The target was a bacterial Asp23/Gls24 family envelope stress response protein.

Target sequence: MVIEAEGYEVDKKVTLGLIKKAVGQVEGIHGIKRSLFKEGIKVKKSEEGLAISLELLISEGGFVPQIVEEVQKKVKEEIEKTLGTKVAKVDIKIRGIKSSS

Starting nanobody, numbered sequentially: QVQLVESGGGLVQAGGSLRLSCAVSGRTFSDYIMGWFRQAPGKEREFVAGIDSDGGETYVADSAKGRFTISRDNAKNSVYLQMDSLKPEDTALYYCAALSIYSGGSVLKPSSYQYWGQGTQVTVSS

Backbone model:
Amino acid sequence: MVIEAEGYEVDKKVTLGLIKKAVGQVEGIHGIKRSLFKEGIKVKKSEEGLAISLELLISEGGFVPQIVEEVQKKVKEEIEKTLGTKVAKVDIKIRGIKSSS
Amino acid sequence: QVQLVESGGGLVQAGGSLRLSCAVSGRTFSDYIMGWFRQAPGKEREFVAGIDSDGGETYVADSAKGRFTISRDNAKNSVYLQMDSLKPEDTALYYCAALSIYSGGSVLKPSSYQYWGQGTQVTVSS
Repeated sequence: MVIEAEGYEVDKKVTLGLIKKAVGQVEGIHGIKRSLFKEGIKVKKSEEGLAISLELLISEGGFVPQIVEEVQKKVKEEIEKTLGTKVAKVDIKIRGIKSSS
Repeated sequence: QVQLVESGGGLVQAGGSLRLSCAVSGRTFSDYIMGWFRQAPGKEREFVAGIDSDGGETYVADSAKGRFTISRDNAKNSVYLQMDSLKPEDTALYYCAALSIYSGGSVLKPSSYQYWGQGTQVTVSS
């Protein structure tokens, strides 16, 4: 999927990379979980901006509400700062809790 | 580091059955989607079947639908491909492959998978 912003197009892989980078900056995240046909990151363009959906595994011992808020903040900041595209929402689904490796 | 070793291949007559096994070394087997691929001489490696990390979802390619069943046993770190009603066109080198649940990419594409076995030969005679 190609994402347009301010007279240019951004390859989906670039946008996914920025999201992964932002998630990786948040303490308490074990990782982004995928299934057979659902990648753990979905990005959809709408008139209000990008709608981002993440499926996360949380590290054992983390405080989920704080982690979720931090992920939402970091993802929105990274995308808006780097791409100039508004992020309308970041929906998060917690798929489980994992021991850190 | 994950290592995969396939077994169970061999020569079988058309209409027969084989069960392939893939032993997976490592303590994080439950963190991997597993896939079976096959490659006939002169052809590209093609997806055969895939199974989610907990076994809750499976998918079998159209060419094998209804004949092949993928399963896994996370306690034994193993994945299986039950192949029934075999046809000569199923003759190929069969590979198991592991795709981290933390990775992107299509389950159908070989390039999405991080670890591969050496393959086991399946030959189906007329």

All structures and effects on binding were judgments of a computational model, not measurements.

The first variant, carrying binder changes Ser53Tyr and Glu57Trp, was predicted to be less likely to bind than the starting design. In CDR2, Ser53 had grazed target Lys33 and Glu57 had rested against target Leu36. The variant could not be placed reliably, so crowding by the aromatic rings remained a guess.

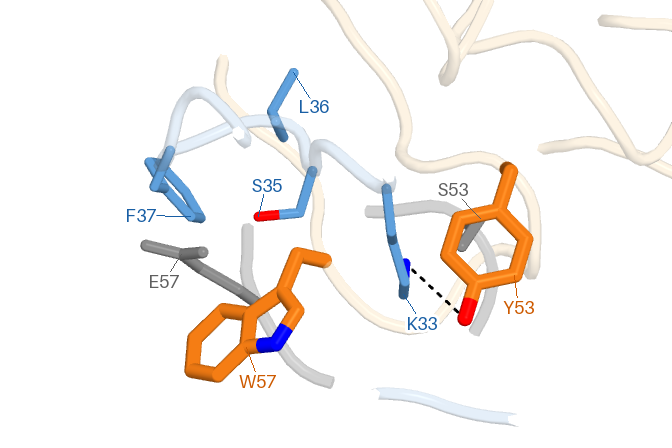
Glu57Trp and Ser53Tyr, with old side chains gray, new ones orange, and target Lys33, Ser35, Leu36 and Phe37 blue. These views use one predicted model apiece and draw its polar contacts as dashes; the text goes by what most predictions agree on, which may be fewer bonds.

Asp31Leu with Tyr59Val left predicted binding about the same and was not kept. Asp31 in CDR1 had formed a salt bridge with target Lys98, and Tyr59 in CDR2 had lain against target Phe37. Leucine cannot form that bridge, and no dependable structure explained the tolerance.

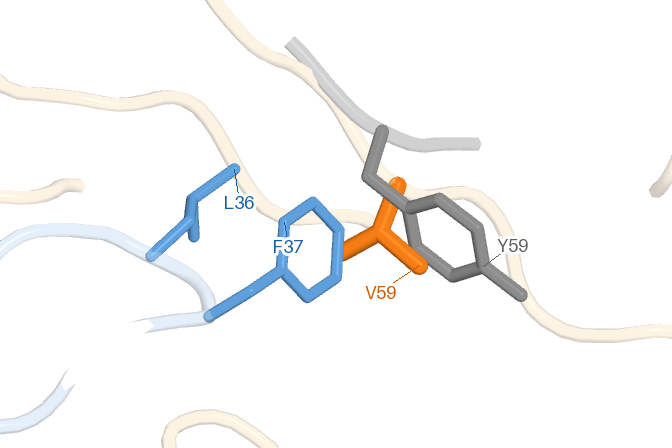
Tyr59Val beside target Leu36 and Phe37.

Asp52Arg and Tyr102Gln together were expected to hurt binding. Asp52 in CDR2 had contacted target Ser35, while Tyr102 in CDR3 had covered target strand residues His30, Gly31 and Leu57 and hydrogen-bonded to the histidine. The new geometry was uncertain; either the charge reversal or the reduced nonpolar surface may have mattered.

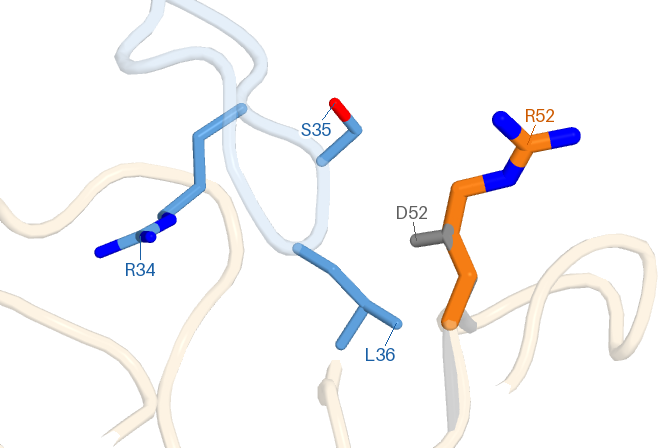
Asp52Arg, overlaid on the earlier pose, with target Arg34, Ser35 and Leu36.

By the model, Ser30Thr, Asp31Leu and Leu108Pro made binding less likely. Binder Ser30 had brushed target Lys98 beside the Asp31 salt bridge, and Leu108 in CDR3 had lacked a consistent partner. No reliable complex emerged, but proline might have distorted that loop.

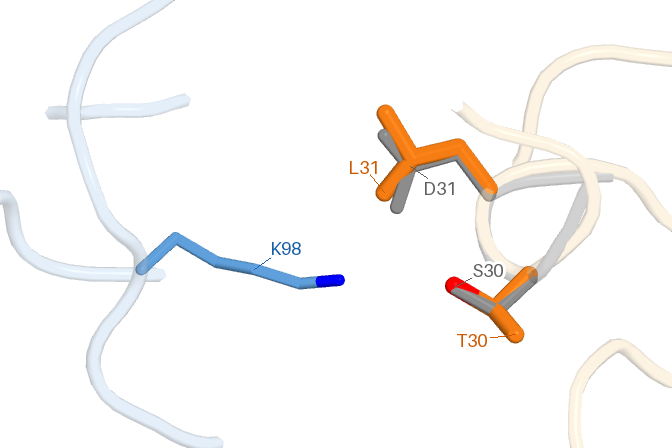
Asp31Leu and Ser30Thr, overlaid on the earlier pose, with target Lys98.

Combining Ile51Tyr with Val107Trp was expected to hurt. Ile51 in CDR2 had scarcely reached target Leu36, whereas Val107 in CDR3 had nestled against target Leu36 and Phe37. Tryptophan may have been too large for this hydrophobic loop patch, although its placement was unresolved.

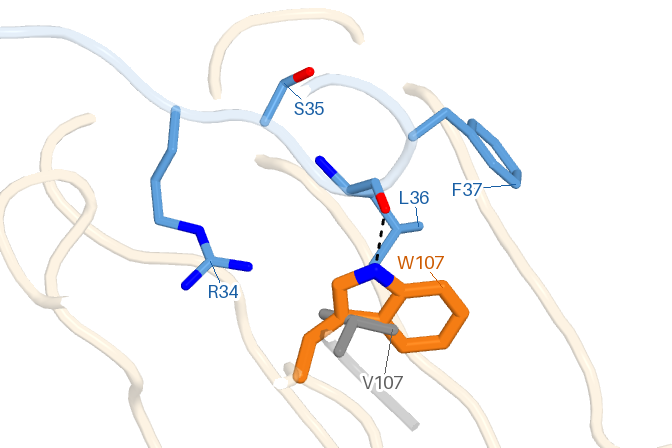
Val107Trp with target residues Arg34 through Phe37.

The variant with Ile33Val, Ser53Thr and Leu99Asp was less likely to bind, by the model. Ile33 in CDR1 had lain along target Arg34, Ser35 and Leu36; binder Ser53 and CDR3 residue Leu99 had only skimmed target Lys33 and Arg34, respectively. Shortening Ile33 could have loosened the packing, but the new contacts were uncertain.

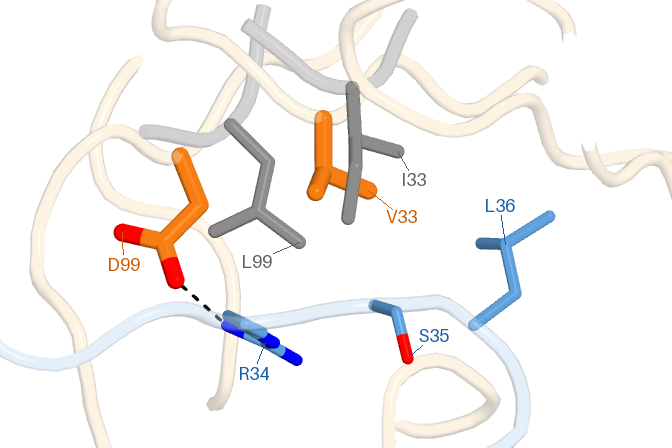
Ile33Val and Leu99Asp near target Arg34, Ser35 and Leu36.

Asp52Gly plus Leu99Lys lowered the predicted likelihood of binding. Glycine removed the side chain at a position that had met target Ser35, and lysine added positive charge where leucine had approached target Arg34. Both were plausible costs, though the model settled on no clear arrangement.

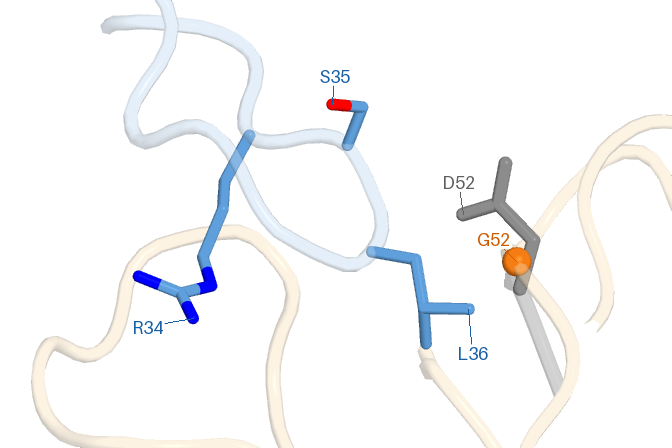
Asp52Gly near target Arg34, Ser35 and Leu36.

Ile51Trp, Glu57Ile and Ile101Glu were jointly expected to hurt. The first two positions had bordered target Leu36, and Ile101 in CDR3 had shared a backbone hydrogen bond with target Arg34. Such a bond needs no particular side chain, but a new charge could have unsettled it; no trustworthy structure showed whether it did.

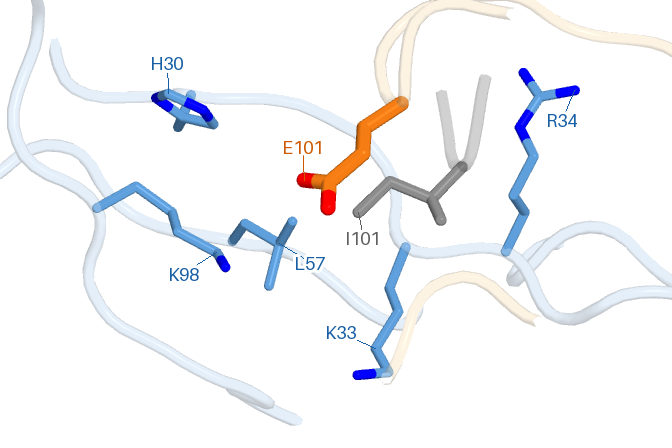
Ile101Glu among target His30, Lys33, Arg34, Leu57 and Lys98.

Leu99Val with Leu108Val made little difference to predicted binding, and the starting design was retained. Binder Leu99 had touched target Arg34 only lightly, and binder Leu108 had made no lasting contact. Smaller hydrophobic residues seemed tolerable at these margins, though their contacts were undetermined.

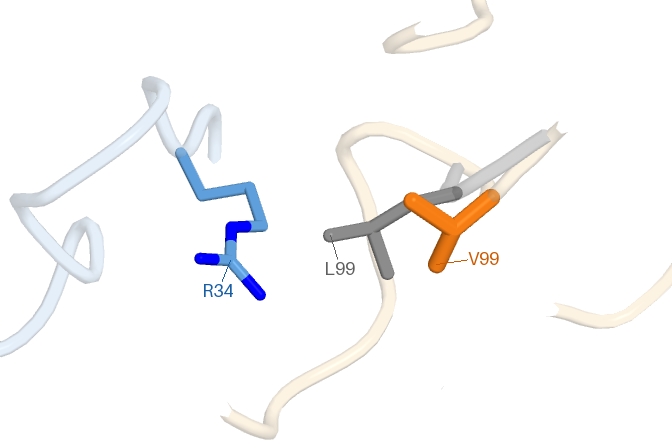
Leu99Val beside target Arg34.

With Leu99Ser and Tyr102Val, binding became less likely in the model. Both changes shrank CDR3 side chains, one formerly near target Arg34 and the other against target His30, Gly31 and Leu57. The resulting complex was uncertain, and the two effects could not be separated.

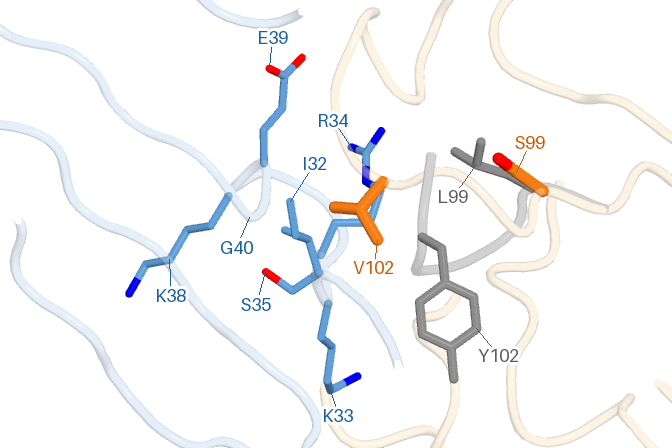
Tyr102Val and Leu99Ser, overlaid on the earlier pose, with target Ile32 through Ser35 and Lys38 through Gly40.

Glu57Met and Tyr59Val were expected to be roughly neutral and were not carried forward. Binder residue 57 switched from target Leu36 to Phe37, while Val59 met both. Binder Asp52 gained contact with target Leu36, but binder Val107 lost target Phe37. Packing appeared to have been redistributed without net benefit.

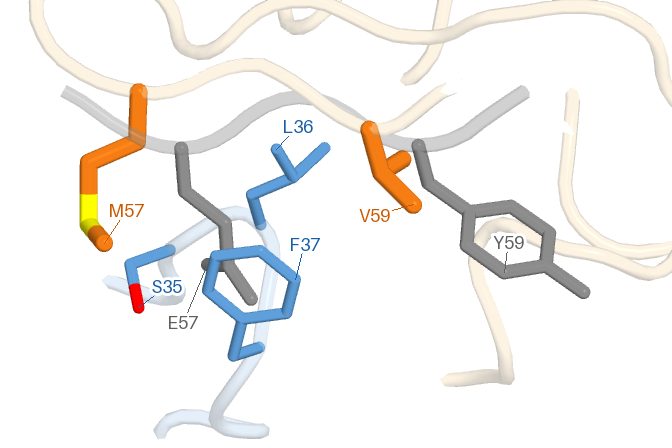
Glu57Met and Tyr59Val with target Ser35, Leu36 and Phe37.

The model judged a variant with Gly50Trp, Ile51Val and Tyr102Ile less likely to bind. Gly50 and Ile51 in CDR2 had made glancing contact with target Leu36. Lacking a credible structure, the result could reflect either too little room for tryptophan or loss of binder Tyr102's contacts around target His30.

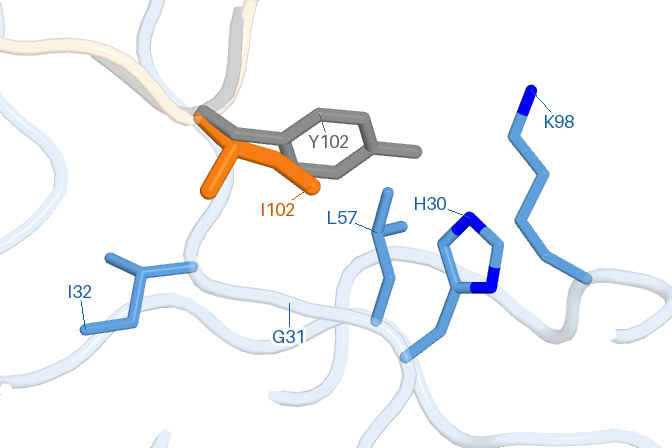
Tyr102Ile, overlaid on the earlier pose, with target His30, Gly31, Ile32, Leu57 and Lys98.

Asp52Trp paired with Ile101Ala was expected to hurt, leaving the starting nanobody as the best design so far. Tryptophan added bulk where aspartate had met target Ser35, and alanine trimmed the residue whose backbone had bonded to target Arg34. How either sat afterwards was unclear.

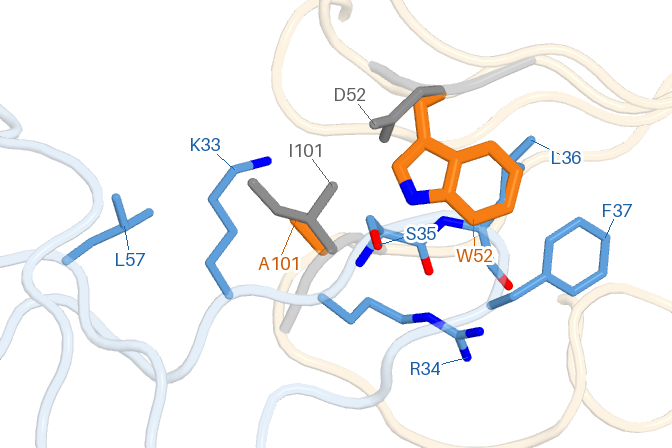
Asp52Trp and Ile101Ala, overlaid on the earlier pose, with target Lys33 through Phe37 and Leu57.

Thr58Ser paired with Val107Ile was expected to help, and this variant became the best design so far. Residue 58 in CDR2 still grazed target Leu36, and binder Ile107 kept contact with target Leu36 and Phe37. Elsewhere, binder Ser30 gained a hydrogen bond to target Lys98 and binder Asp52 reached target Leu36, suggesting a small adjustment in fit.

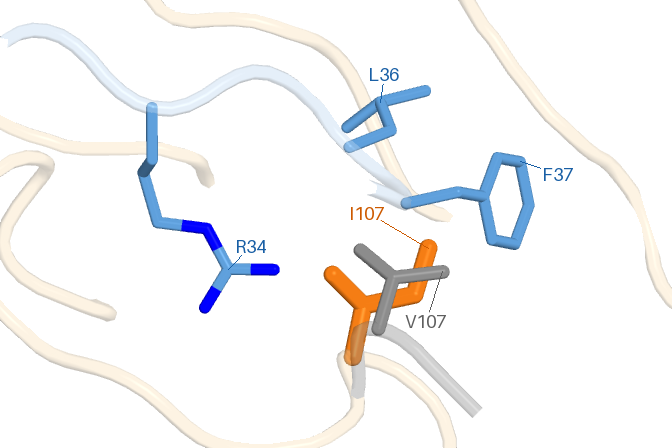
Val107Ile with target Arg34, Leu36 and Phe37.

Adding Ile101Trp and Gly105Gln made binding far less likely, by the model. Both CDR3 positions had held target Arg34 through backbone hydrogen bonds. The variant had no convincing placement, but a bulky ring or the loss of glycine's flexibility could have disrupted the loop shape behind those bonds.

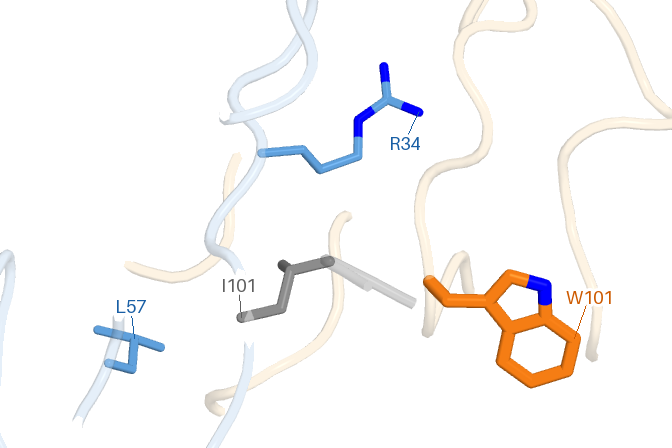
Ile101Trp, overlaid on the earlier pose, with target Arg34 and Leu57.

Glu57Ile with Leu99Val was expected to hurt and was dropped. Binder Glu57 had leaned on target Leu36, with binder Leu99 just reaching target Arg34. Branched isoleucine may have fitted less well than flexible glutamate or methionine, but no reliable contacts supported that inference.

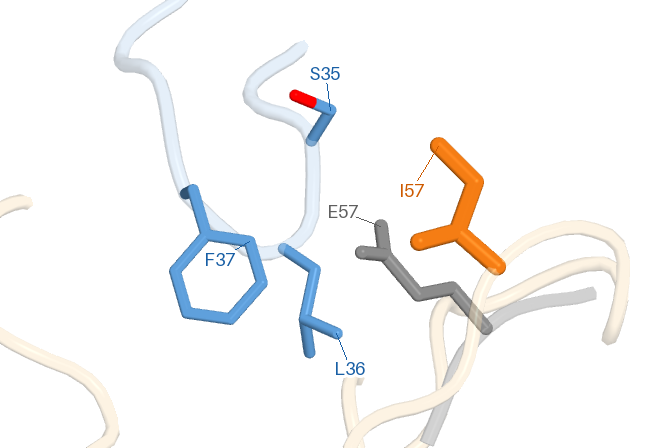
Glu57Ile near target Ser35, Leu36 and Phe37.

Ser53Ala and Ile107Leu reduced the modelled likelihood of binding, so neither was kept. Alanine removed a hydroxyl near target Lys33, and leucine altered the branching of the side chain facing target Leu36 and Phe37. Shape may have mattered alongside hydrophobicity, although the new fit was unresolved.

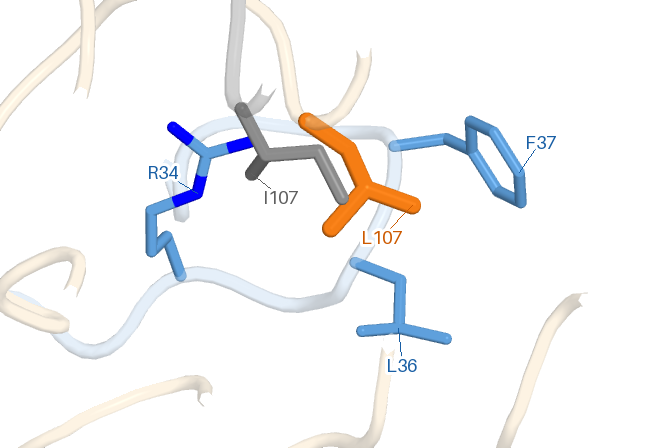
Ile107Leu with target Arg34, Leu36 and Phe37.

Asp52Met, Ser53Asp and Ile101Val made binding more likely, by the model, and all were carried forward. In the best design so far, binder Asp52 had formed a salt bridge with target Lys33 and touched target Leu36. Binder Asp53 took over the bridge, while Met52 lay against target Ser35 and Leu36. Binder Val101 kept the backbone bond to target Arg34 and added contact with target Lys33, and binder Gly104 gained a backbone hydrogen bond to that arginine. Dividing charge pairing and packing between neighbors may have helped, though no change was tested alone.

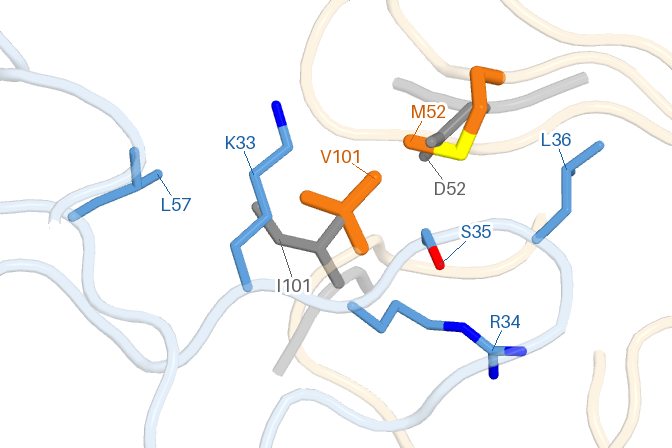
Asp52Met and Ile101Val with target Lys33 through Leu36 and Leu57.

With Tyr102Val and Ile107Val, the design was predicted to be far more likely to bind, and both changes were kept. Binder Val102 stayed against target His30 and Gly31 but gave up the hydrogen bond and the contact with target Leu57. The restored Val107 still met target Leu36 and Phe37, and binder Leu108 newly reached that phenylalanine. These contacts did not readily explain so large a gain. Tyr102Val had fared poorly alongside Leu99Ser, suggesting that the accompanying changes mattered.

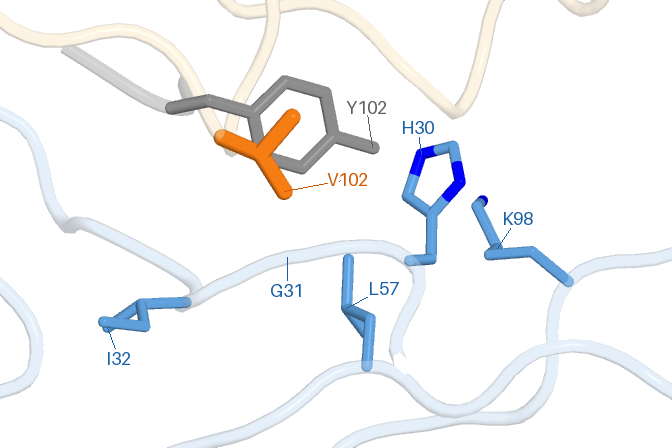
Tyr102Val among target His30, Gly31, Ile32, Leu57 and Lys98.

This variant was the best overall, with a confidently modelled interface and a far higher predicted likelihood of binding than the start. It retained Asp52Met, Ser53Asp, Thr58Ser, Ile101Val and Tyr102Val.

Final sequence: QVQLVESGGGLVQAGGSLRLSCAVSGRTFSDYIMGWFRQAPGKEREFVAGIMDDGGESYVADSAKGRFTISRDNAKNSVYLQMDSLKPEDTALYYCAALSVVSGGSVLKPSSYQYWGQGTQVTVSS

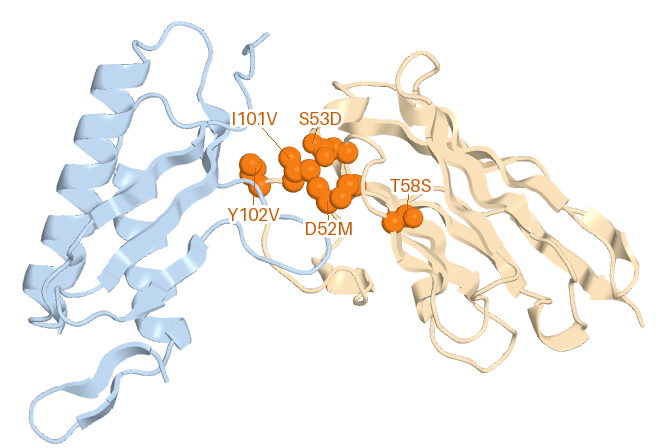
The final complex, with the target pale blue, the binder pale orange and side chains differing from the start as orange spheres.

Overall, the predictions favored a binder that surrounded the target loop from Lys33 to Phe37. Target Leu36 and Phe37 called for nonpolar packing, supplied by binder Ile33, Met52, Tyr59, Val107 and Leu108, with flexible Glu57 alongside. Acidic side chains at binder positions 31 and 53 paired with target Lys98 and Lys33, although Asp31 appeared replaceable in one variant. Target Arg34 was held by backbone hydrogen bonds involving binder Val101, Ser103 and Gly105. In the final context, compact valines at binder positions 101 and 102 suited target Lys33 and the His30–Gly31 strand, respectively.

The predictions disfavored combinations that introduced large aromatics at binder positions 50 to 53, 57, 101 or 107, charge at 99 or 101, or proline at 108, and especially the pairing of Trp101 with Gln105. Because every variant combined changes, these preferences applied to combinations more securely than to any single residue.